# Designing a minibinder for Pseudomonas structural protein P5

The target is structural protein P5, from Pseudomonas.

Target sequence: MTQSQPRGIRNRNPGNIDYNSRNDWQGQIGKEPGGRFAIFDTPENGIRALGKLLINYRGKDGMPGVGGKGIDTVLETINRWAPSNENDTQAYATAVAKRIGVRTTDPIDIRHPPTLKGMVLGIIVHENGGNPYAPAIIDEGVRRALA

Starting minibinder: DPEVEEEVSDAPDTGGKVTLKDLADVVGMYVLGRRRFRRQMAAFARKLASGSVSAAERARLIAAREQTVRDFPHQVRSAIALYREALATYRAQQ

In silico complex, binder last:
């Protein structure tokens, strides 16, 4: 039995996206029984959902004095994704930005496939303690998010 | 985007206990998933029958339809497995 498997991996929801009855995610098969997180049919659809949330952030209010209009930096994305104290948010954003090869306050194009992939991978690693997925699964989830 | 409206959970905190509502919700999401699948397949059929669809859009629609068909059996199997596991947990809690 793989009881040590991270919750996000068990749920095929590596972003640990909360369940909300108003949402209609492609591939969502329910809520974690006894919990609060969505469950997906395949990892590709869970990764797709994560990617789509990050893409949708572009149209939302960003942080004052950071980047341009809206959420257009790694720092702003992570601040929206996992709000916390400034130090924890900065550390998280730094790790993700390093994976992409940018500074946390550099403008990014979230729809640029390598950028989205790096953001997704950085979040998966942070949320689950690593990335258990083969590159093809990550690539397909990212492709679905951009489609 | 109609697919996602709320990022904050609306799930009740049951302290990790599986409830009868959890079991009903798994069934309900499966029923809704089947309805979504049927609606998606009908929509593909309508769009592909349209005389105004470009060759590039037709190819994208066919690929999307194929993906939808490939994913649906996984949705079914995962929902059944989820229900069985949830039911076993619920029974063990009684």

All structures and binding changes here are computed predictions, not measurements.

## 1. Arg36Gln

Swapping the binder's Arg36 for glutamine lowers predicted affinity, so the starting design remains the template, the best design so far.

Arg36 sits in the binder's first helix and forms a salt bridge with target Asp24. Glutamine is shorter and uncharged, and it finds no lasting partner on the target. The missing charge pair is the likely cost.

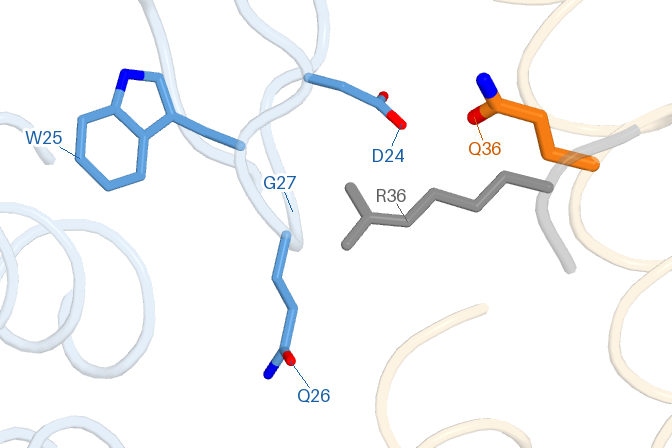
Arg36Gln, with the old side chain in gray, the new one in orange, and target Asp24, Trp25, Gln26 and Gly27 in blue. These views use one predicted model apiece and draw its polar contacts as dashes; some don't hold up in repeat predictions, and the text doesn't count them.

## 2. Ala11Tyr, Arg34Lys and Ala86Leu

The design combining Ala11Tyr, Arg34Lys and Ala86Leu is predicted to be a stronger binder than the template. All three swaps carry forward.

In the binder's N-terminal loop, Ala11 lies against target Lys31 and Arg36, and tyrosine keeps the Lys31 contact. Position 34, in the first helix, has no steady partner before or after. In the second helix, Leu86 meets target Pro33 as alanine does, but offers the ring more nonpolar surface.

Elsewhere, binder Ser9 and Asp25 gain hydrogen bonds to target Asp18 and Tyr19, respectively. Binder Asp10 loses its backbone bond to that tyrosine, and Val18 and Asp22 come away from target Pro33. The larger side chains may fill the interface better, but no single swap can take the credit.

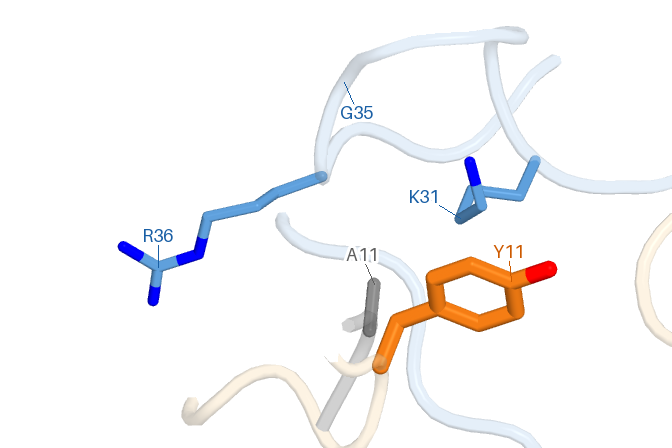
Ala11Tyr beside target Lys31, Gly35 and Arg36.

## 3. Leu82Phe

Leu82Phe is expected to weaken binding sharply, and the template keeps its leucine.

Leu82, in the second helix, rests against target Ile29 and Ile39. Phenylalanine keeps both contacts and also reaches target Pro33, as does binder Val18. The contacts alone do not explain the drop, though a broad, rigid ring may fit this hydrophobic patch less comfortably than leucine.

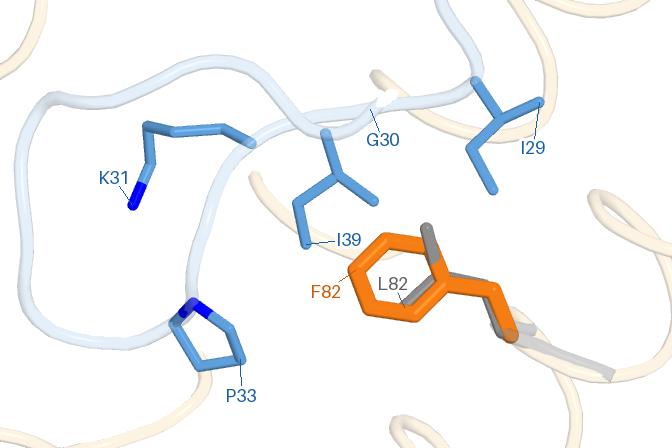
Leu82Phe with target Ile29, Pro33 and Ile39.

## 4. Val18Tyr

With Val18Tyr, predicted affinity falls far below the template's, and the swap is dropped.

Val18 lies in the binder's loop and only grazes target Pro33. With tyrosine there, the binder cannot be placed reliably on the target, so there are no new contacts to read. One possibility is that this spot lacks room for an aromatic ring.

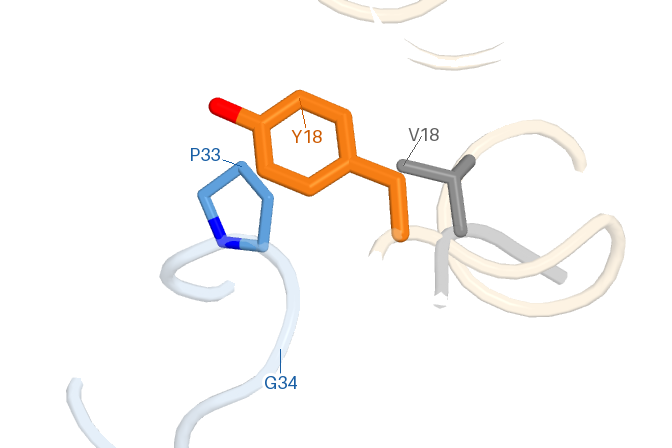
Val18Tyr near target Pro33 and Gly34.

## 5. Leu86Met

Compared with the template, the Leu86Met design is modelled as the weaker binder. Leu86 stays.

Both side chains reach from the second helix to target Pro33, so the contacts do not separate them. Perhaps branched leucine covers the proline ring well, while the more flexible methionine gives up more freedom to settle there.

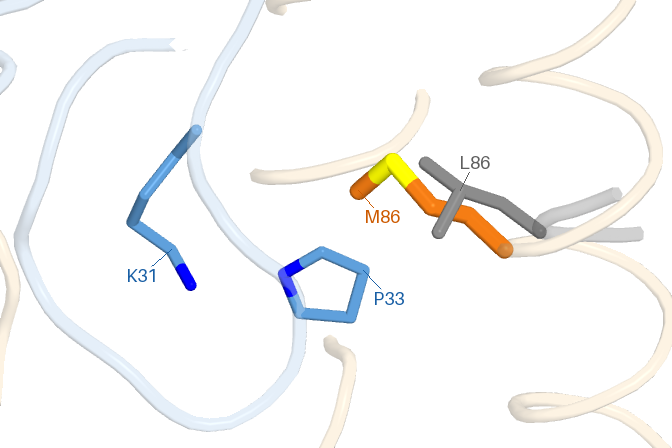
Leu86Met beside target Lys31 and Pro33.

## 6. Tyr11Trp

Tyr11Trp is expected to weaken binding, so the template is unchanged.

The loop's Tyr11 leans on target Lys31. Tryptophan does the same and adds a contact with target Tyr19. Nothing in those contacts accounts for the loss, but the bulkier double ring may be harder for the loop to accommodate.

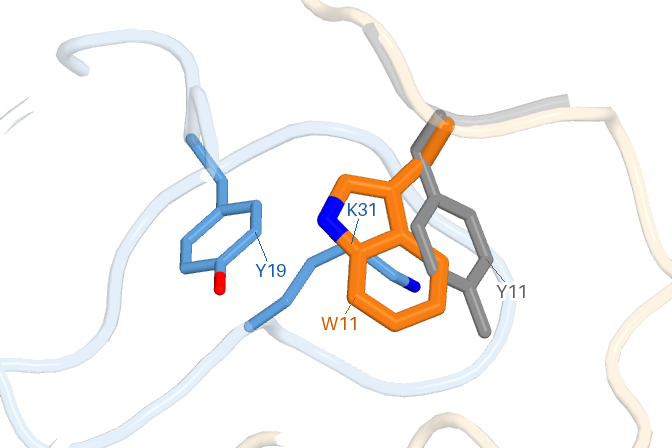
Tyr11Trp with target Tyr19 and Lys31.

## 7. Glu6Lys

Glu6Lys diminishes computed affinity relative to the template and is not kept.

Glu6, in the loop, lies against target Asn20 and hydrogen-bonds through its backbone to target Asn23. Lysine instead contacts target Trp81 and bonds to its backbone. Its neighbors shift too: binder Glu7 trades its salt bridge with target Arg80 for a hydrogen bond to Asn20, and binder Val8 moves its backbone bond from target Asn20 to Asp18. Reversing one charge seems to draw this stretch into a less favorable arrangement.

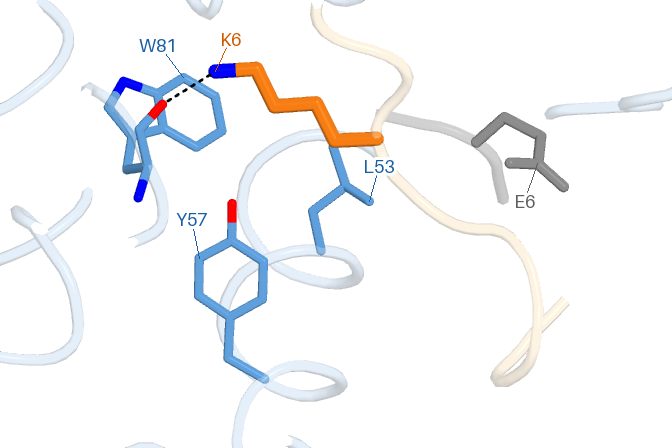
Glu6Lys, with the old binder laid onto the new pose, near target Leu53, Tyr57 and Trp81.

## 8. Tyr11Ile, Leu32Met and Leu82Met

The design carrying Tyr11Ile, Leu32Met and Leu82Met is predicted to be a much weaker binder than the template. None of the swaps carries forward.

In the template, the loop's Tyr11 meets target Lys31, the first helix's Leu32 brushes target Asn23 and Asp24, and the second helix's Leu82 sits against target Ile29 and Ile39. The new complex is too uncertain to interpret. Losing the aromatic ring or either branched leucine could matter, and their effects cannot be separated.

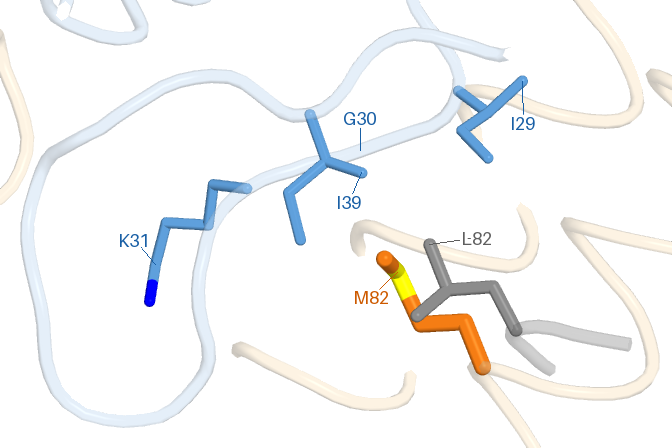
Leu82Met with target Ile29, Gly30, Lys31 and Ile39.

## 9. Glu5Trp

Glu5Trp is expected to leave binding about as it is, and the template keeps Glu5.

This loop glutamate makes only glancing contact with target Asn23. Tryptophan spreads across target Asn23, Trp25 and Asn56. The added contact brings no clear benefit, which suggests that this side chain contributes little to the interface.

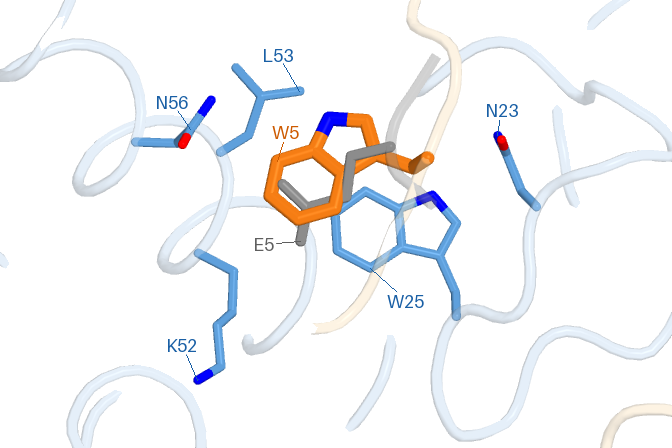
Glu5Trp among target Asn23, Trp25, Lys52, Leu53 and Asn56.

## 10. Pro12Glu

Pro12Glu improves predicted affinity, and this design becomes the template.

Neither proline nor glutamate makes a steady target contact from this loop position. The changes are next door. Binder Tyr11 now touches target Gly34 and hydrogen-bonds to its backbone, while binder Asp10 regains its backbone bond with target Tyr19 and gives up some packing against Ser21. Proline restricts backbone angles, so replacing it may let the neighbors settle into better positions.

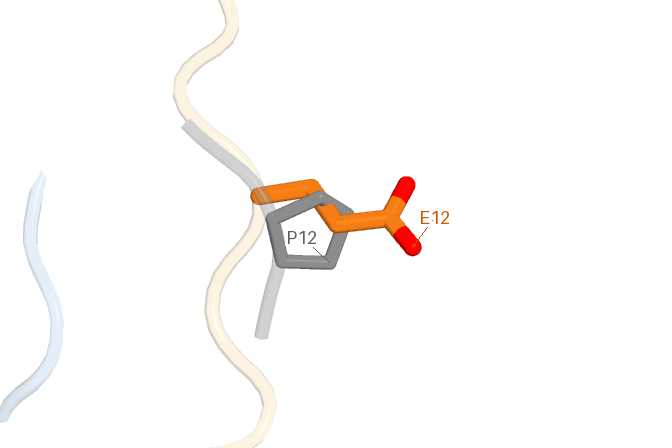
Pro12Glu, with no target residue close enough to be drawn.

## 11. Leu82Val

Against the new template, the Leu82Val design is modelled as a far weaker binder and is set aside.

Leu82 spans target Ile29 and Ile39, whereas the valine version yields no trustworthy bound structure. Valine is one carbon shorter and less suited to helices, so it may fall short of the patch or unsettle the second helix. Together with Leu82Phe, this suggests that shape matters here as well as hydrophobicity.

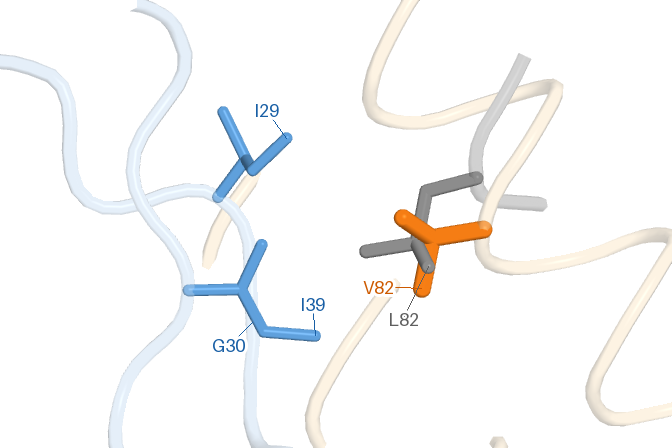
Leu82Val beside target Ile29, Gly30 and Ile39.

## 12. Arg36His

Arg36His is expected to weaken binding greatly, so arginine stays.

In this template, binder Arg36 rests on target Gln26, close to the like charge of target Arg48. Histidine might ease that repulsion, but it leaves the binder's placement uncertain. Like glutamine, it is shorter than arginine and mostly neutral. Both results suggest a need for reach and positive charge near target Asp24, although that salt bridge is not present in every model.

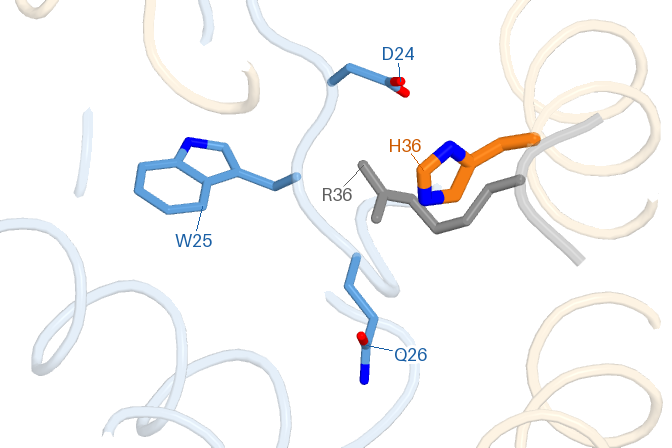
Arg36His near target Asp24, Trp25 and Gln26.

## 13. Val26Phe

With Val26Phe, computed affinity drops steeply, and the template stands.

Both residues only skim target Ile29 from the first helix. The differences appear in the binder's loop, where Tyr11 loses its hydrogen bond to target Gly34 and its packing against Gly34 and Gly35. Binder Val4, Ser9 and Asp10 gain contacts, apparently without compensating. The bulky ring may act indirectly, by changing how the loop lies.

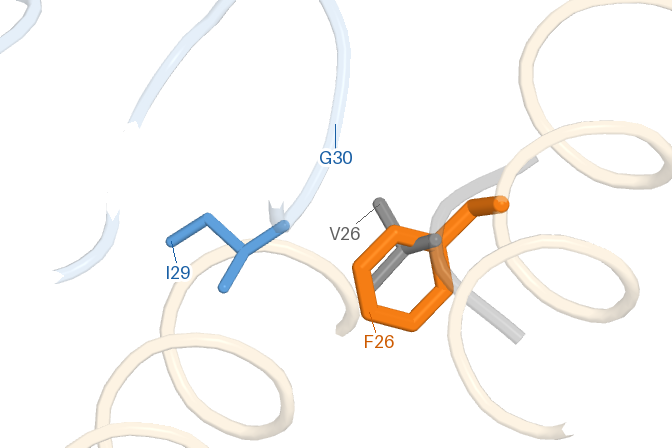
Val26Phe next to target Ile29 and Gly30.

## 14. Asp10Ile

The Asp10Ile design is predicted to bind far more weakly than the template, which keeps Asp10.

This loop aspartate pairs backbone to backbone with target Tyr19, lies against Asn20, and hydrogen-bonds to both the backbone and side chain of Ser21. Isoleucine has no polar side-chain atoms and only brushes those residues. Binder Glu3 and Glu6 also lose their backbone bonds to target Asp24 and Asn23, so Asp10 probably helps anchor the whole stretch.

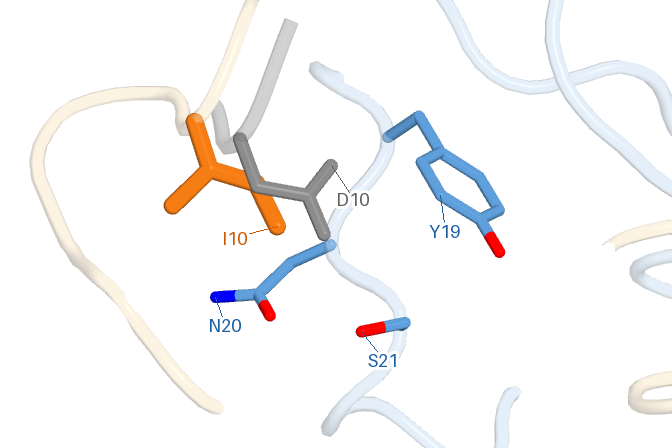
Asp10Ile with target Tyr19, Asn20 and Ser21.

## 15. Gln75His

Gln75His is expected to improve binding, and the swap joins the template.

Gln75, in the second helix, touches target Gly27 and Asp41. Histidine keeps the Gly27 contact and forms a hydrogen bond with Asp41, while binder Leu32 settles against target Asp24. The ring may hold a hydrogen-bond donor toward the carboxylate more steadily than flexible glutamine does.

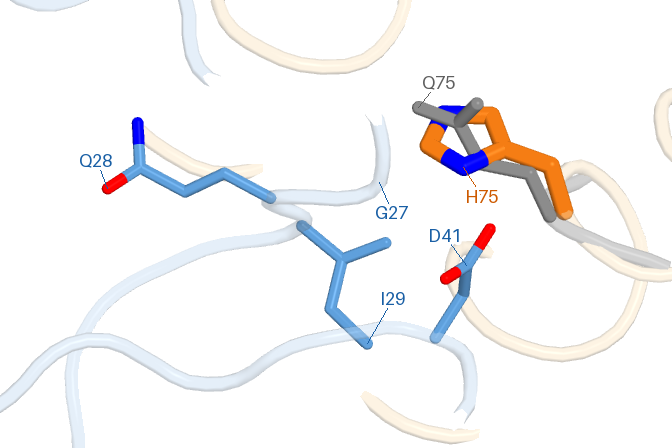
Gln75His among target Gly27, Gln28, Ile29 and Asp41.

## 16. Glu5Met

Glu5Met roughly retains the template's predicted affinity and is not adopted.

Glu5 here hydrogen-bonds through its backbone to target Asn23, whereas methionine lies against target Trp25 and Asn56. Binder Val4 leaves Trp25 for target Arg22 and Asn23 and gains a backbone bond to Asp24. Binder Glu3 and Arg36 lose their backbone bond and salt bridge, respectively, with that aspartate. The changes appear to cancel, and as with tryptophan, a more hydrophobic residue offers no clear advantage.

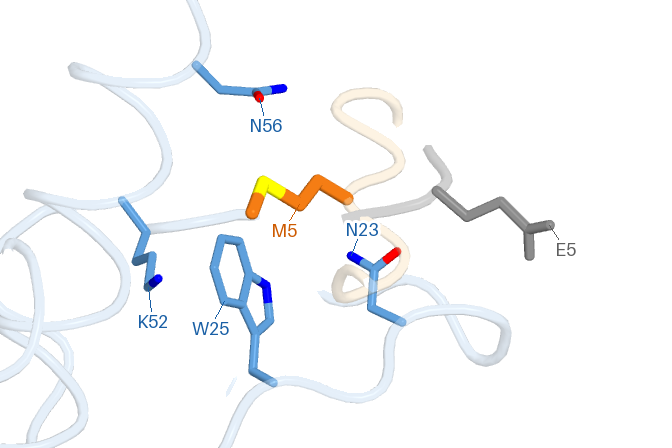
Glu5Met, with the old binder laid onto the new pose, near target Asn23, Trp25, Lys52 and Asn56.

## 17. Gly16Gln

Versus the template, the Gly16Gln design is predicted to be the weaker binder. Glycine stays.

Either loop residue makes only faint contact with target Gly34. In the second helix, however, binder Gln67 loses its hydrogen bonds to target Glu140 and Arg143. Glycine may permit a bend that helps seat the binder, though the local contacts do not explain the result.

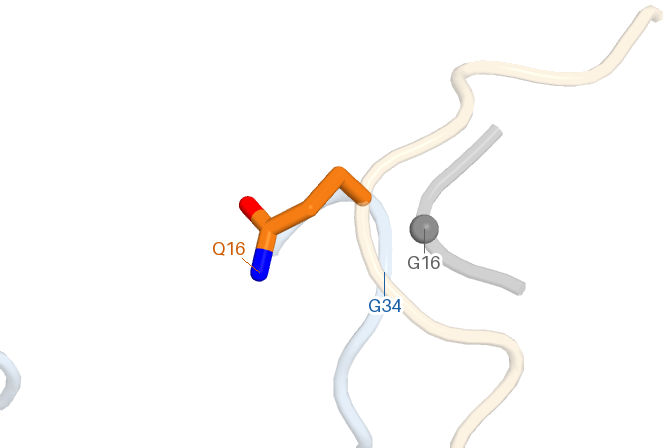
Gly16Gln near target Gly34.

## The best design

Design 15 is the best overall, with predicted binding far stronger than the starting design's and a confidently modelled interface. It carries Ala11Tyr, Pro12Glu, Arg34Lys, Gln75His and Ala86Leu.

Final sequence: DPEVEEEVSDYEDTGGKVTLKDLADVVGMYVLGKRRFRRQMAAFARKLASGSVSAAERARLIAAREQTVRDFPHHVRSAIALYRELLATYRAQQ

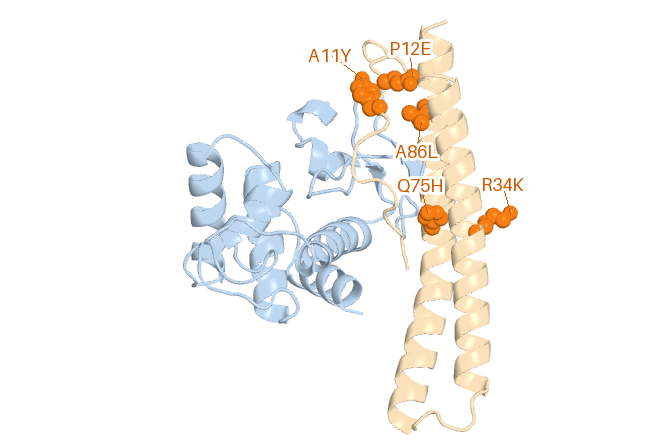
The whole final complex, with the target in pale blue, the binder in pale orange and the side chains that differ from the start as orange spheres.

## What P5 wants from a binder

The predictions favor an acidic loop laid along target Asp18 to Gln26 and held by backbone hydrogen bonds. Binder Glu3 and Glu7 pair with target Arg48 and Arg80, and binder Asp10 supplies a short polar side chain for target Ser21. Tyrosine at binder position 11 suits the surface around target Lys31 and Gly34, and glutamate beside it does better than proline. Position 5 tolerates quite different side chains.

On the binder's helices, the models favor arginine at 36 near target Asp24, histidine at 75 for target Asp41, leucine at 82 against target Ile29 and Ile39, and leucine at 86 on target Pro33. Binder Asp22 and Asp71 add salt bridges to target Lys31 and Arg144, though no swap tests them.

The predictions argue against lysine at binder position 6, isoleucine at 10, shorter neutral residues at 36, methionine at 86 and trading Gly16 for glutamine. They also discourage aromatic bulk at 18 and 26, tryptophan at 11, and either phenylalanine or valine at 82. On this target, they favor side chains of matching shape and polarity over those that simply touch more surface.